Engineer: What surface does this nanobody cover on its target, an HTH luxR-type domain-containing protein from Alphaproteobacteria?

Analyst: A largely helical patch that mixes hydrophobic and charged side chains. Every structure and outcome here is computed, with no experiment behind it.

Engineer: The target sequence is MTAQFALDESAGLKGQGNSVAGCARWPINLYDVMTPRQLEIMLLLCEGMVNKQIAYELDVSIATIKVHIRNAITRLGAKNRTNAVAIVAANSAIFRNAAG

The starting binder is QVQLQESGGGLVQAGGSLRLSCVASGRTSGRQSEVWFRQAPGKERKFVAAILARFIVYAESVKGRFTISRDNAKNTVHLQMNSLKPEDTAVYYCHSYYWKDDEDYWGKGTQVTVSS

Co-folded model of the target and the binder:
């Protein structure tokens, strides 16, 4: 039960699949769900950075990072931070492979 | 205090190329995130490409055809658009945000029209 499960259960995102409602074939467009700020932080979390490292990288407080993470979790419909990271990693892996 | 100005739009035939520029004026800052969005007539504004920290990300529909880049010396972000299709017809907006300021800035947009 990976990132696909959380996205499918959040069908309130209007099931953005196109021709076939096959859950395994439909990656969501993260940019329709999260703000660019939220996505930027989530991608850094997927790289294995902890809050302190992200705060240092972006030159902001740890408190600011925590607020954005909380808001991203909500926007993704994720159960928690770990679930949110899994959702983003599953979708960003597709982009990372294509971006090469 | 930052103002963004897009340029480089115009009319081009399918298969052609355009290079959009977004120049930031006002407060200096070379370290920030830059996003291009586009909006076709009657449609919602959609993500195109971004430089997010150490990531460059593209919408699937433009991957391999568009390239985003930044010239920090000139406070300018570029979107090189190759192999243009009629579906790329839209107003293109640049969007910058600065983490330290917690502020978002938008350009006024530049029209790109791709004729078949």

Numbering runs sequentially along each chain, without an antibody scheme. The first candidate is I56T/Y97S, in CDR2 and CDR3. How does it fare?

Analyst: It is predicted to bind worse. Binder Tyr97 rests against target Pro36 and Arg37 and hydrogen-bonds to Pro36's backbone and to Glu40. Serine only grazes Arg37, and the pose shifts. Position 56 makes little contact either way, so the lost ring is the likelier cause.

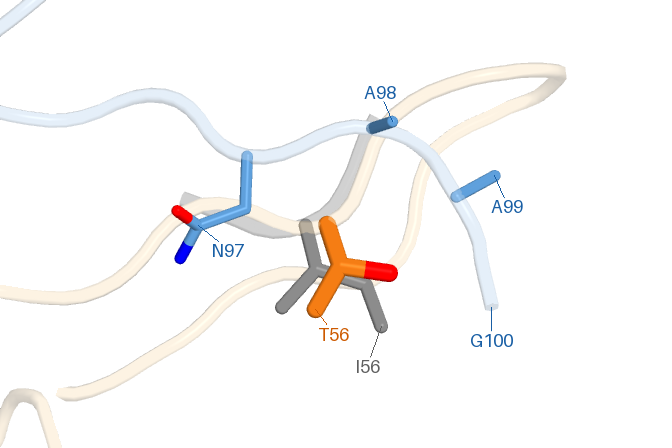
I56T near target Asn97, Ala98 and Ala99, with the old side chain gray, the new one orange and target residues blue. Dashes in these pictures mark polar contacts in a single prediction; some don't hold up in repeat predictions, and the text doesn't count them.

Engineer: What about R54A/V57F, both in CDR2?

Analyst: The pair is expected to hurt. Alanine gives up binder Arg54's salt bridge to target Glu57 and its packing on Leu44. The new phenylalanine reaches target Leu43, Glu47 and Ile94, but the pose shifts and the gain apparently falls short.

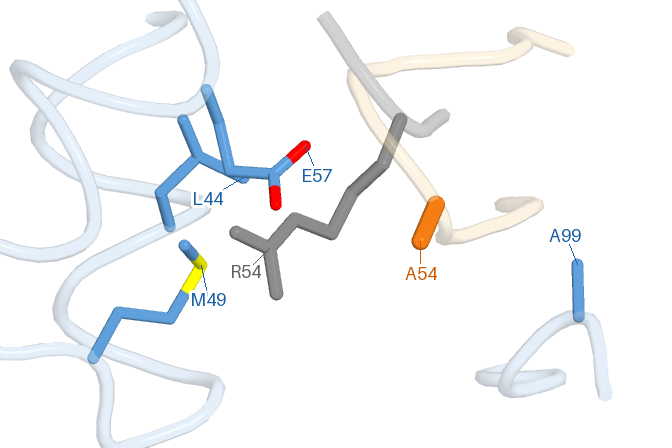
R54A beside target Leu44, Met49 and Glu57.

Engineer: And V35A/L52W/W99S/D102Q, across all three CDRs?

Analyst: These are predicted to be very damaging, leaving no reliable pose. Binder Trp99 normally lies against target Arg37, Glu40, Ile41, Leu58, Val60 and His68, a span serine cannot cover. Glutamine also removes the charge that pairs with target Arg37. Any of the four could contribute.

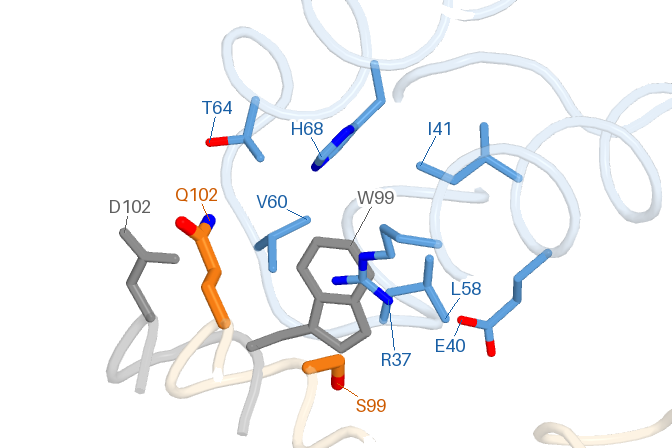
W99S/D102Q with target Arg37, Glu40, Ile41 and His68.

Engineer: How does R31F/K100R do, in CDR1 and CDR3?

Analyst: It is predicted to bind worse. Binder position 31 still touches target Leu58, and position 100 keeps its salt bridge to target Asp59, though with less packing. Such similar contacts leave the decline largely unexplained.

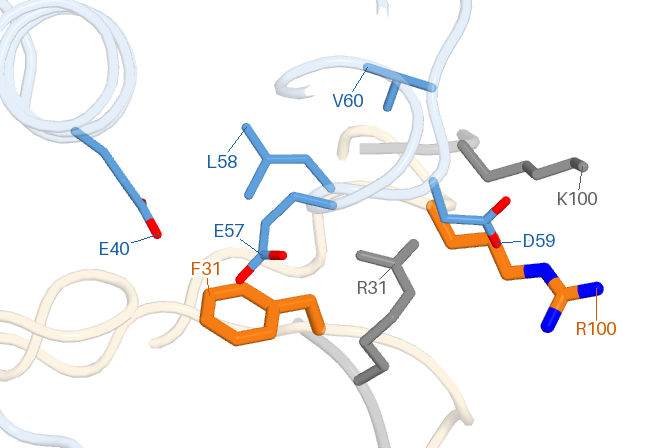
R31F/K100R near target Leu58 and Asp59.

Engineer: Next is R31E/S33T/V35A/I56R, mostly in CDR1.

Analyst: That is expected to hurt badly, and no dependable complex emerges. Binder Ser33 ordinarily hydrogen-bonds to target Glu40, and binder Val35 touches target Pro36. Both may be disturbed, while glutamate at 31 could be repelled by nearby target acids.

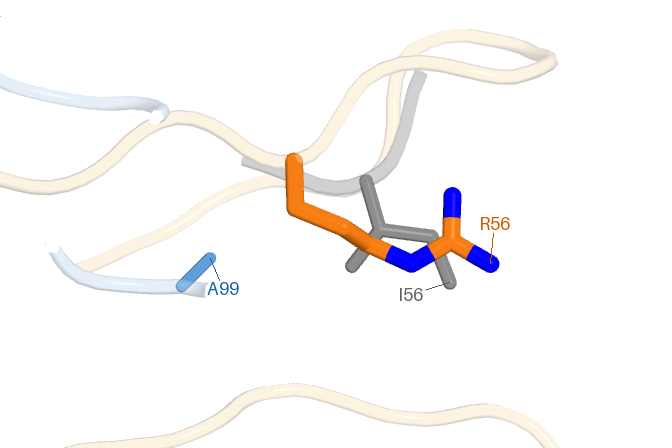
I56R beside target Ala99.

Engineer: What happens with L52D/Y98F, in CDR2 and CDR3?

Analyst: Predicted binding is far worse, with no settled pose. Binder Leu52 sits against target Leu39 and Glu40, so aspartate would plausibly put one negative charge beside another. Binder Tyr98 only brushes target Arg37.

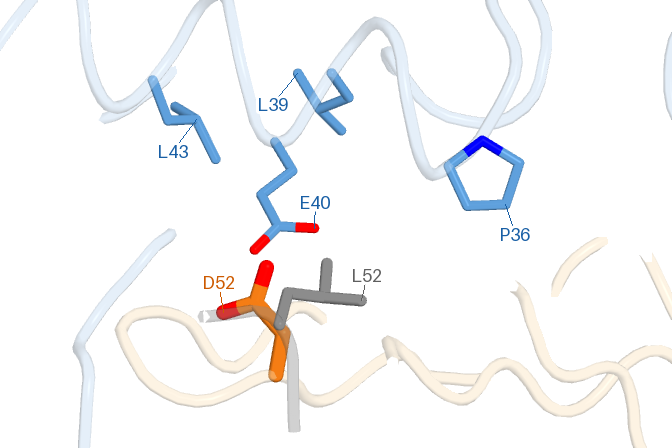
L52D with target Pro36, Leu39, Glu40 and Leu43.

Engineer: And R31K/V35K/L52R/W99F?

Analyst: The set is predicted to be severely damaging, and its placement is uncertain. It puts long, charged side chains where binder Val35 and Leu52 pack, and shrinks Trp99 to a ring that cannot hydrogen-bond to target Glu40.

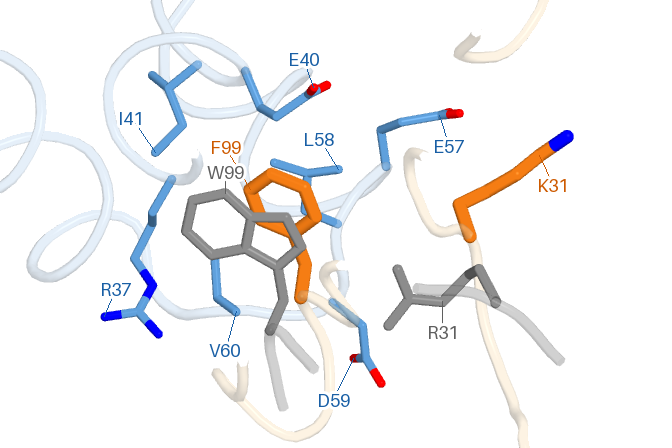
W99F/R31K near target Glu40, Ile41 and Leu58.

Engineer: How about V35W/L52N/W99I?

Analyst: It is predicted to bind far worse, again without a trustworthy pose. Tryptophan may crowd target Pro36, asparagine makes a hydrophobic contact polar, and isoleucine lacks the broad face of binder Trp99.

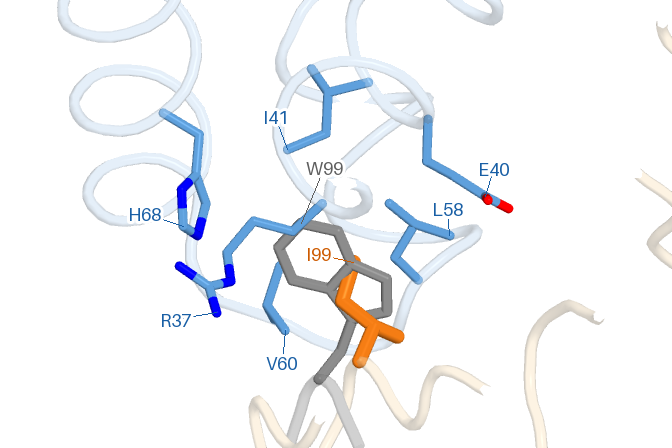
W99I with target Arg37, Glu40, Ile41 and Leu58.

Engineer: What of F55W/V57A in CDR2, with Y97H in CDR3?

Analyst: This candidate is predicted to bind far better and becomes the running best. Binder Trp55 keeps phenylalanine's contacts with target Leu43, Leu44 and Glu47 and adds Phe95 and Arg96. Binder Ala57 now nestles against target Ile94 and Phe95. Binder His97 loses the backbone bond to target Pro36 but preserves the packing and the Glu40 hydrogen bond.

The pose shifts, bringing the binder's framework Phe37 onto target Tyr31 and Pro36, while binder Trp99 loses its Glu40 bond. Broader hydrophobic packing probably explains the gain, though no single replacement can be credited.

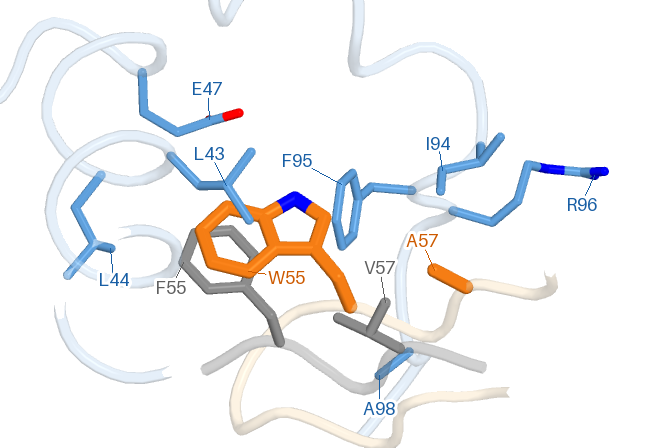
F55W/V57A with target Leu43, Leu44, Ile94, Phe95 and Arg96.

Engineer: From there, what does A50L/L52T/E103I/D104Y do, in CDR2 and CDR3?

Analyst: It is expected to hurt greatly. Binder Leu50 loses alanine's contact with target Tyr31, and Thr52 no longer reaches target Phe95. Binder Ile103 makes no lasting contact, and Tyr104 trades a salt bridge to target Arg37 for packing. The pose moves, and the framework contacts of Phe37 disappear.

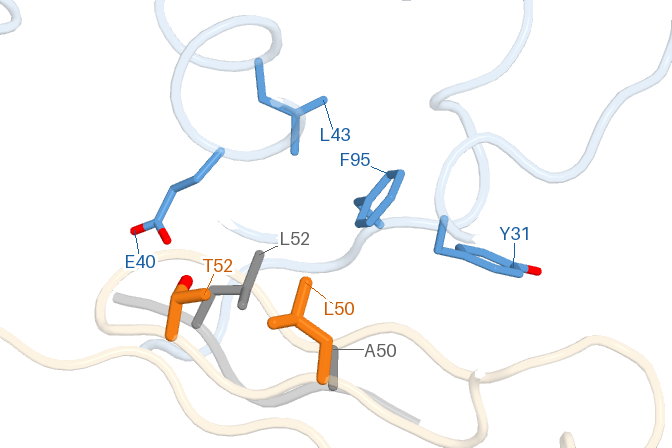
L52T/A50L near target Tyr31, Glu40 and Phe95.

Engineer: And L52I/I56S/W99D/K100P, in the same loops?

Analyst: Binding is predicted to be far worse, with no credible pose. Aspartate at 99 would face target Glu40, Ile41 and Leu58, poor company for a small acid. Proline cannot replace binder Lys100's salt bridge to target Asp59.

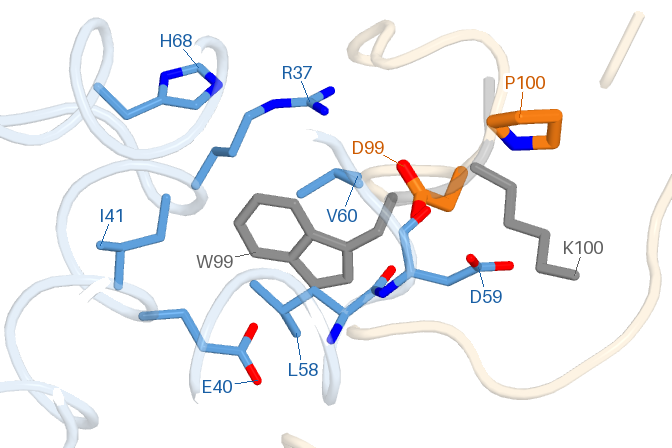
W99D/K100P laid onto the earlier design's pose, near target Glu40, Leu58 and Asp59.

Engineer: Then T28I/Q32Y/I56V/K100R, spread over the CDRs?

Analyst: These are predicted to be advantageous and join the running best. Binder positions 28 and 32 stay off the target. Like their predecessors, binder Val56 bonds backbone to backbone with target Arg96 and touches Ala98, and binder Arg100 pairs with target Asp59. The backbones of binder Tyr98 and Asp101 gain bonds to target Arg37, while Asp102 loses its salt bridge there. The benefit may be indirect.

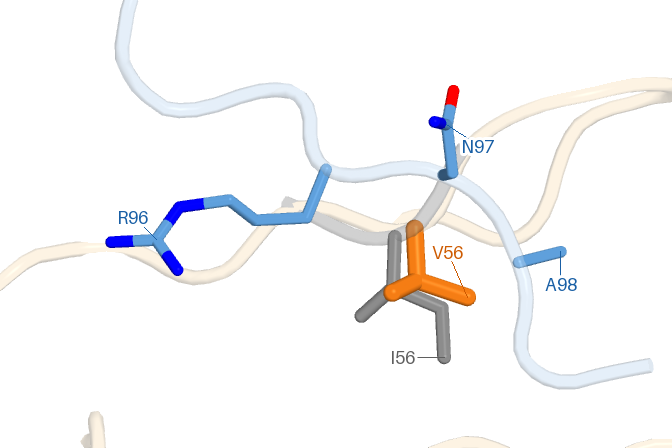
I56V beside target Arg96, Asn97 and Ala98.

Engineer: What about S33P/L52I/E103L, one in each CDR?

Analyst: They are predicted to be highly damaging, and the binder finds no convincing position. Proline lacks the hydroxyl that binder Ser33 offers target Glu40. Isoleucine branches closer to the backbone than leucine and may fit poorly against target Glu40 and Phe95.

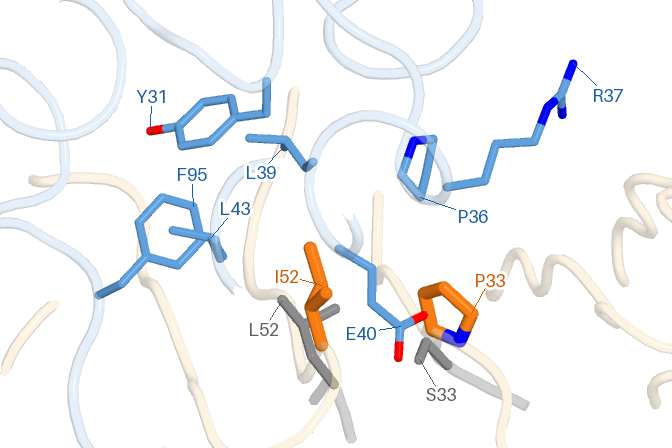
L52I/S33P with target Pro36, Glu40 and Phe95.

Engineer: How does A53S/W55F/V56T/H97Y compare, mostly in CDR2?

Analyst: It is predicted to bind worse. Binder Ser53 adds a hydrogen bond to target Glu40, Tyr97 regains the bond to target Pro36, and Phe55 keeps tryptophan's partners. However, binder Thr56 leaves target Ala98, binder Val35 leaves Pro36, and binder Phe37 leaves Tyr31 and Pro36. The lost packing seems to outweigh the added bonds.

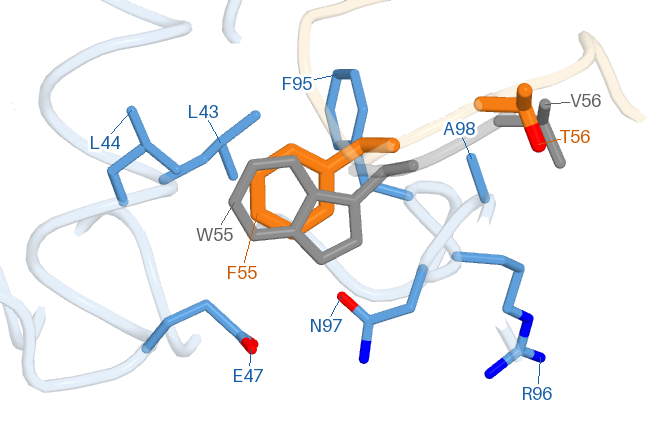
W55F/V56T near target Leu43, Phe95, Arg96 and Ala98.

Engineer: And E34T/Y98F, in CDR1 and CDR3?

Analyst: The pair is expected to help, and both are carried forward. Binder position 34 has no stable target contact, and Phe98 keeps the backbone bond to target Arg37. Binder Asp102 recovers its Arg37 salt bridge and bonds to target His68, although binder Ala50 and Asp101 lose contacts. Since Y98F is acceptable here, L52D looks the likelier culprit in their earlier pairing.

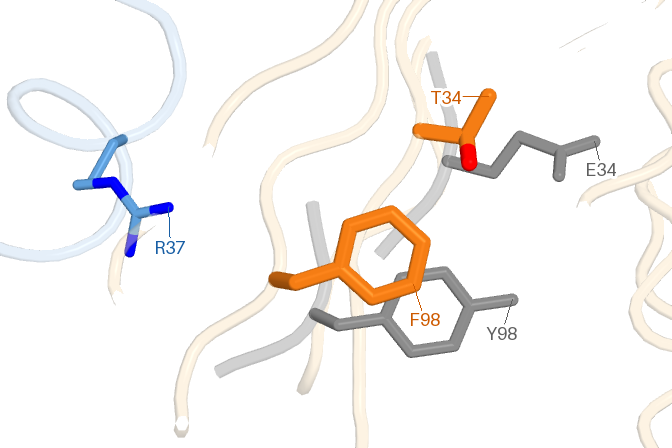
Y98F/E34T with target Arg37.

Engineer: What does A53S/W55F/H97F give?

Analyst: It is predicted to bind far worse. Binder Phe97 still packs but cannot hydrogen-bond to target Glu40, and the extra bond from binder Ser53 apparently fails to compensate. Binder Phe55 loses target Arg96, and binder Val35 and Phe37 slip off target Pro36.

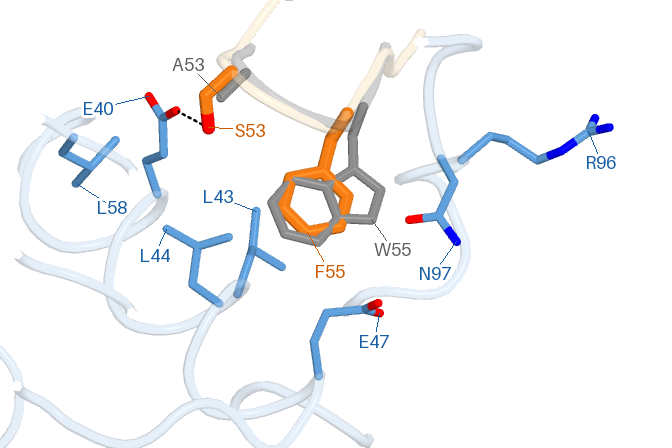
W55F/A53S with target Glu40, Leu43, Leu44 and Arg96.

Engineer: And R54Q/R100G/D102E/D104R, in CDR2 and CDR3?

Analyst: That is expected to hurt severely, with no reliable pose. It removes the binder's positive partners for target Glu57 and Asp59 and turns Asp104, a partner of target Arg37, into a like charge. Disrupted charge pairing is a reasonable explanation.

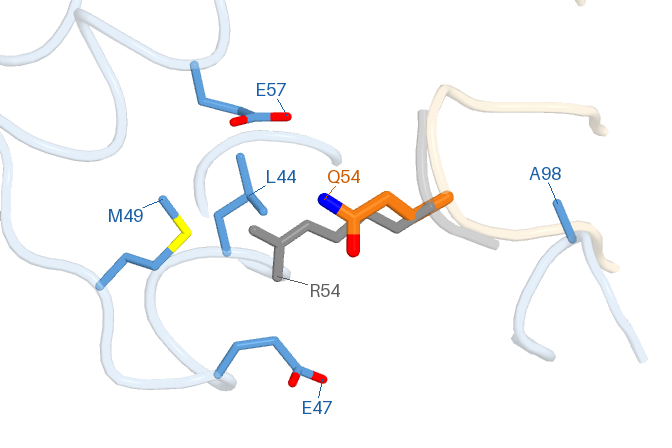
R54Q near target Leu44, Glu47 and Glu57.

Engineer: Which design is best overall?

Analyst: The one carrying T28I/Q32Y/E34T/F55W/I56V/V57A/Y97H/Y98F/K100R, predicted to bind far better than the start. Its sequence is QVQLQESGGGLVQAGGSLRLSCVASGRISGRYSTVWFRQAPGKERKFVAAILARWVAYAESVKGRFTISRDNAKNTVHLQMNSLKPEDTAVYYCHSHFWRDDEDYWGKGTQVTVSS

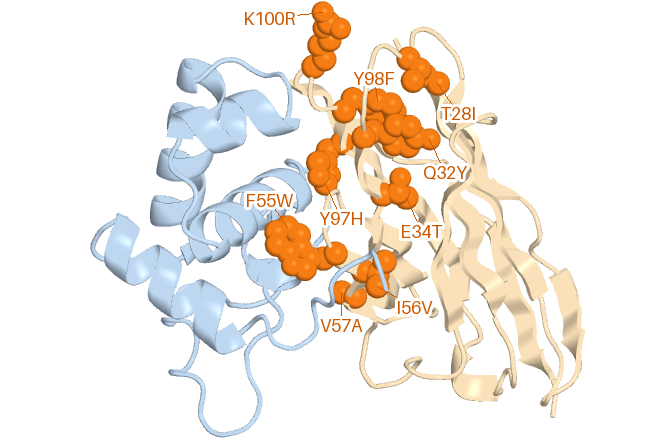
The whole final complex, target pale blue and binder pale orange, with side chains that differ from the start as orange spheres.

Engineer: So what does this target want from a binder?

Analyst: The predictions favor broad hydrophobic contact bordered by matched charges. Binder Trp99 covers target Ile41, Leu58 and Val60. Binder Leu52, Trp55 and a small Ala57 gather around target Phe95, while binder Val35 and Phe37 meet target Tyr31 and Pro36.

Target Glu40 is best served by hydrogen bonds from binder Ser33, the Ala53 backbone and a polar ring at 97. Positive side chains at binder 54 and 100 suit target Glu57 and Asp59, and aspartates at 102 and 104 suit target Arg37.

The predictions argue against replacing binder Val35, Leu52 or Trp99, breaking those charge pairs, or trading packing for extra hydrogen bonds. Since every candidate combines replacements, each single-position preference remains an inference.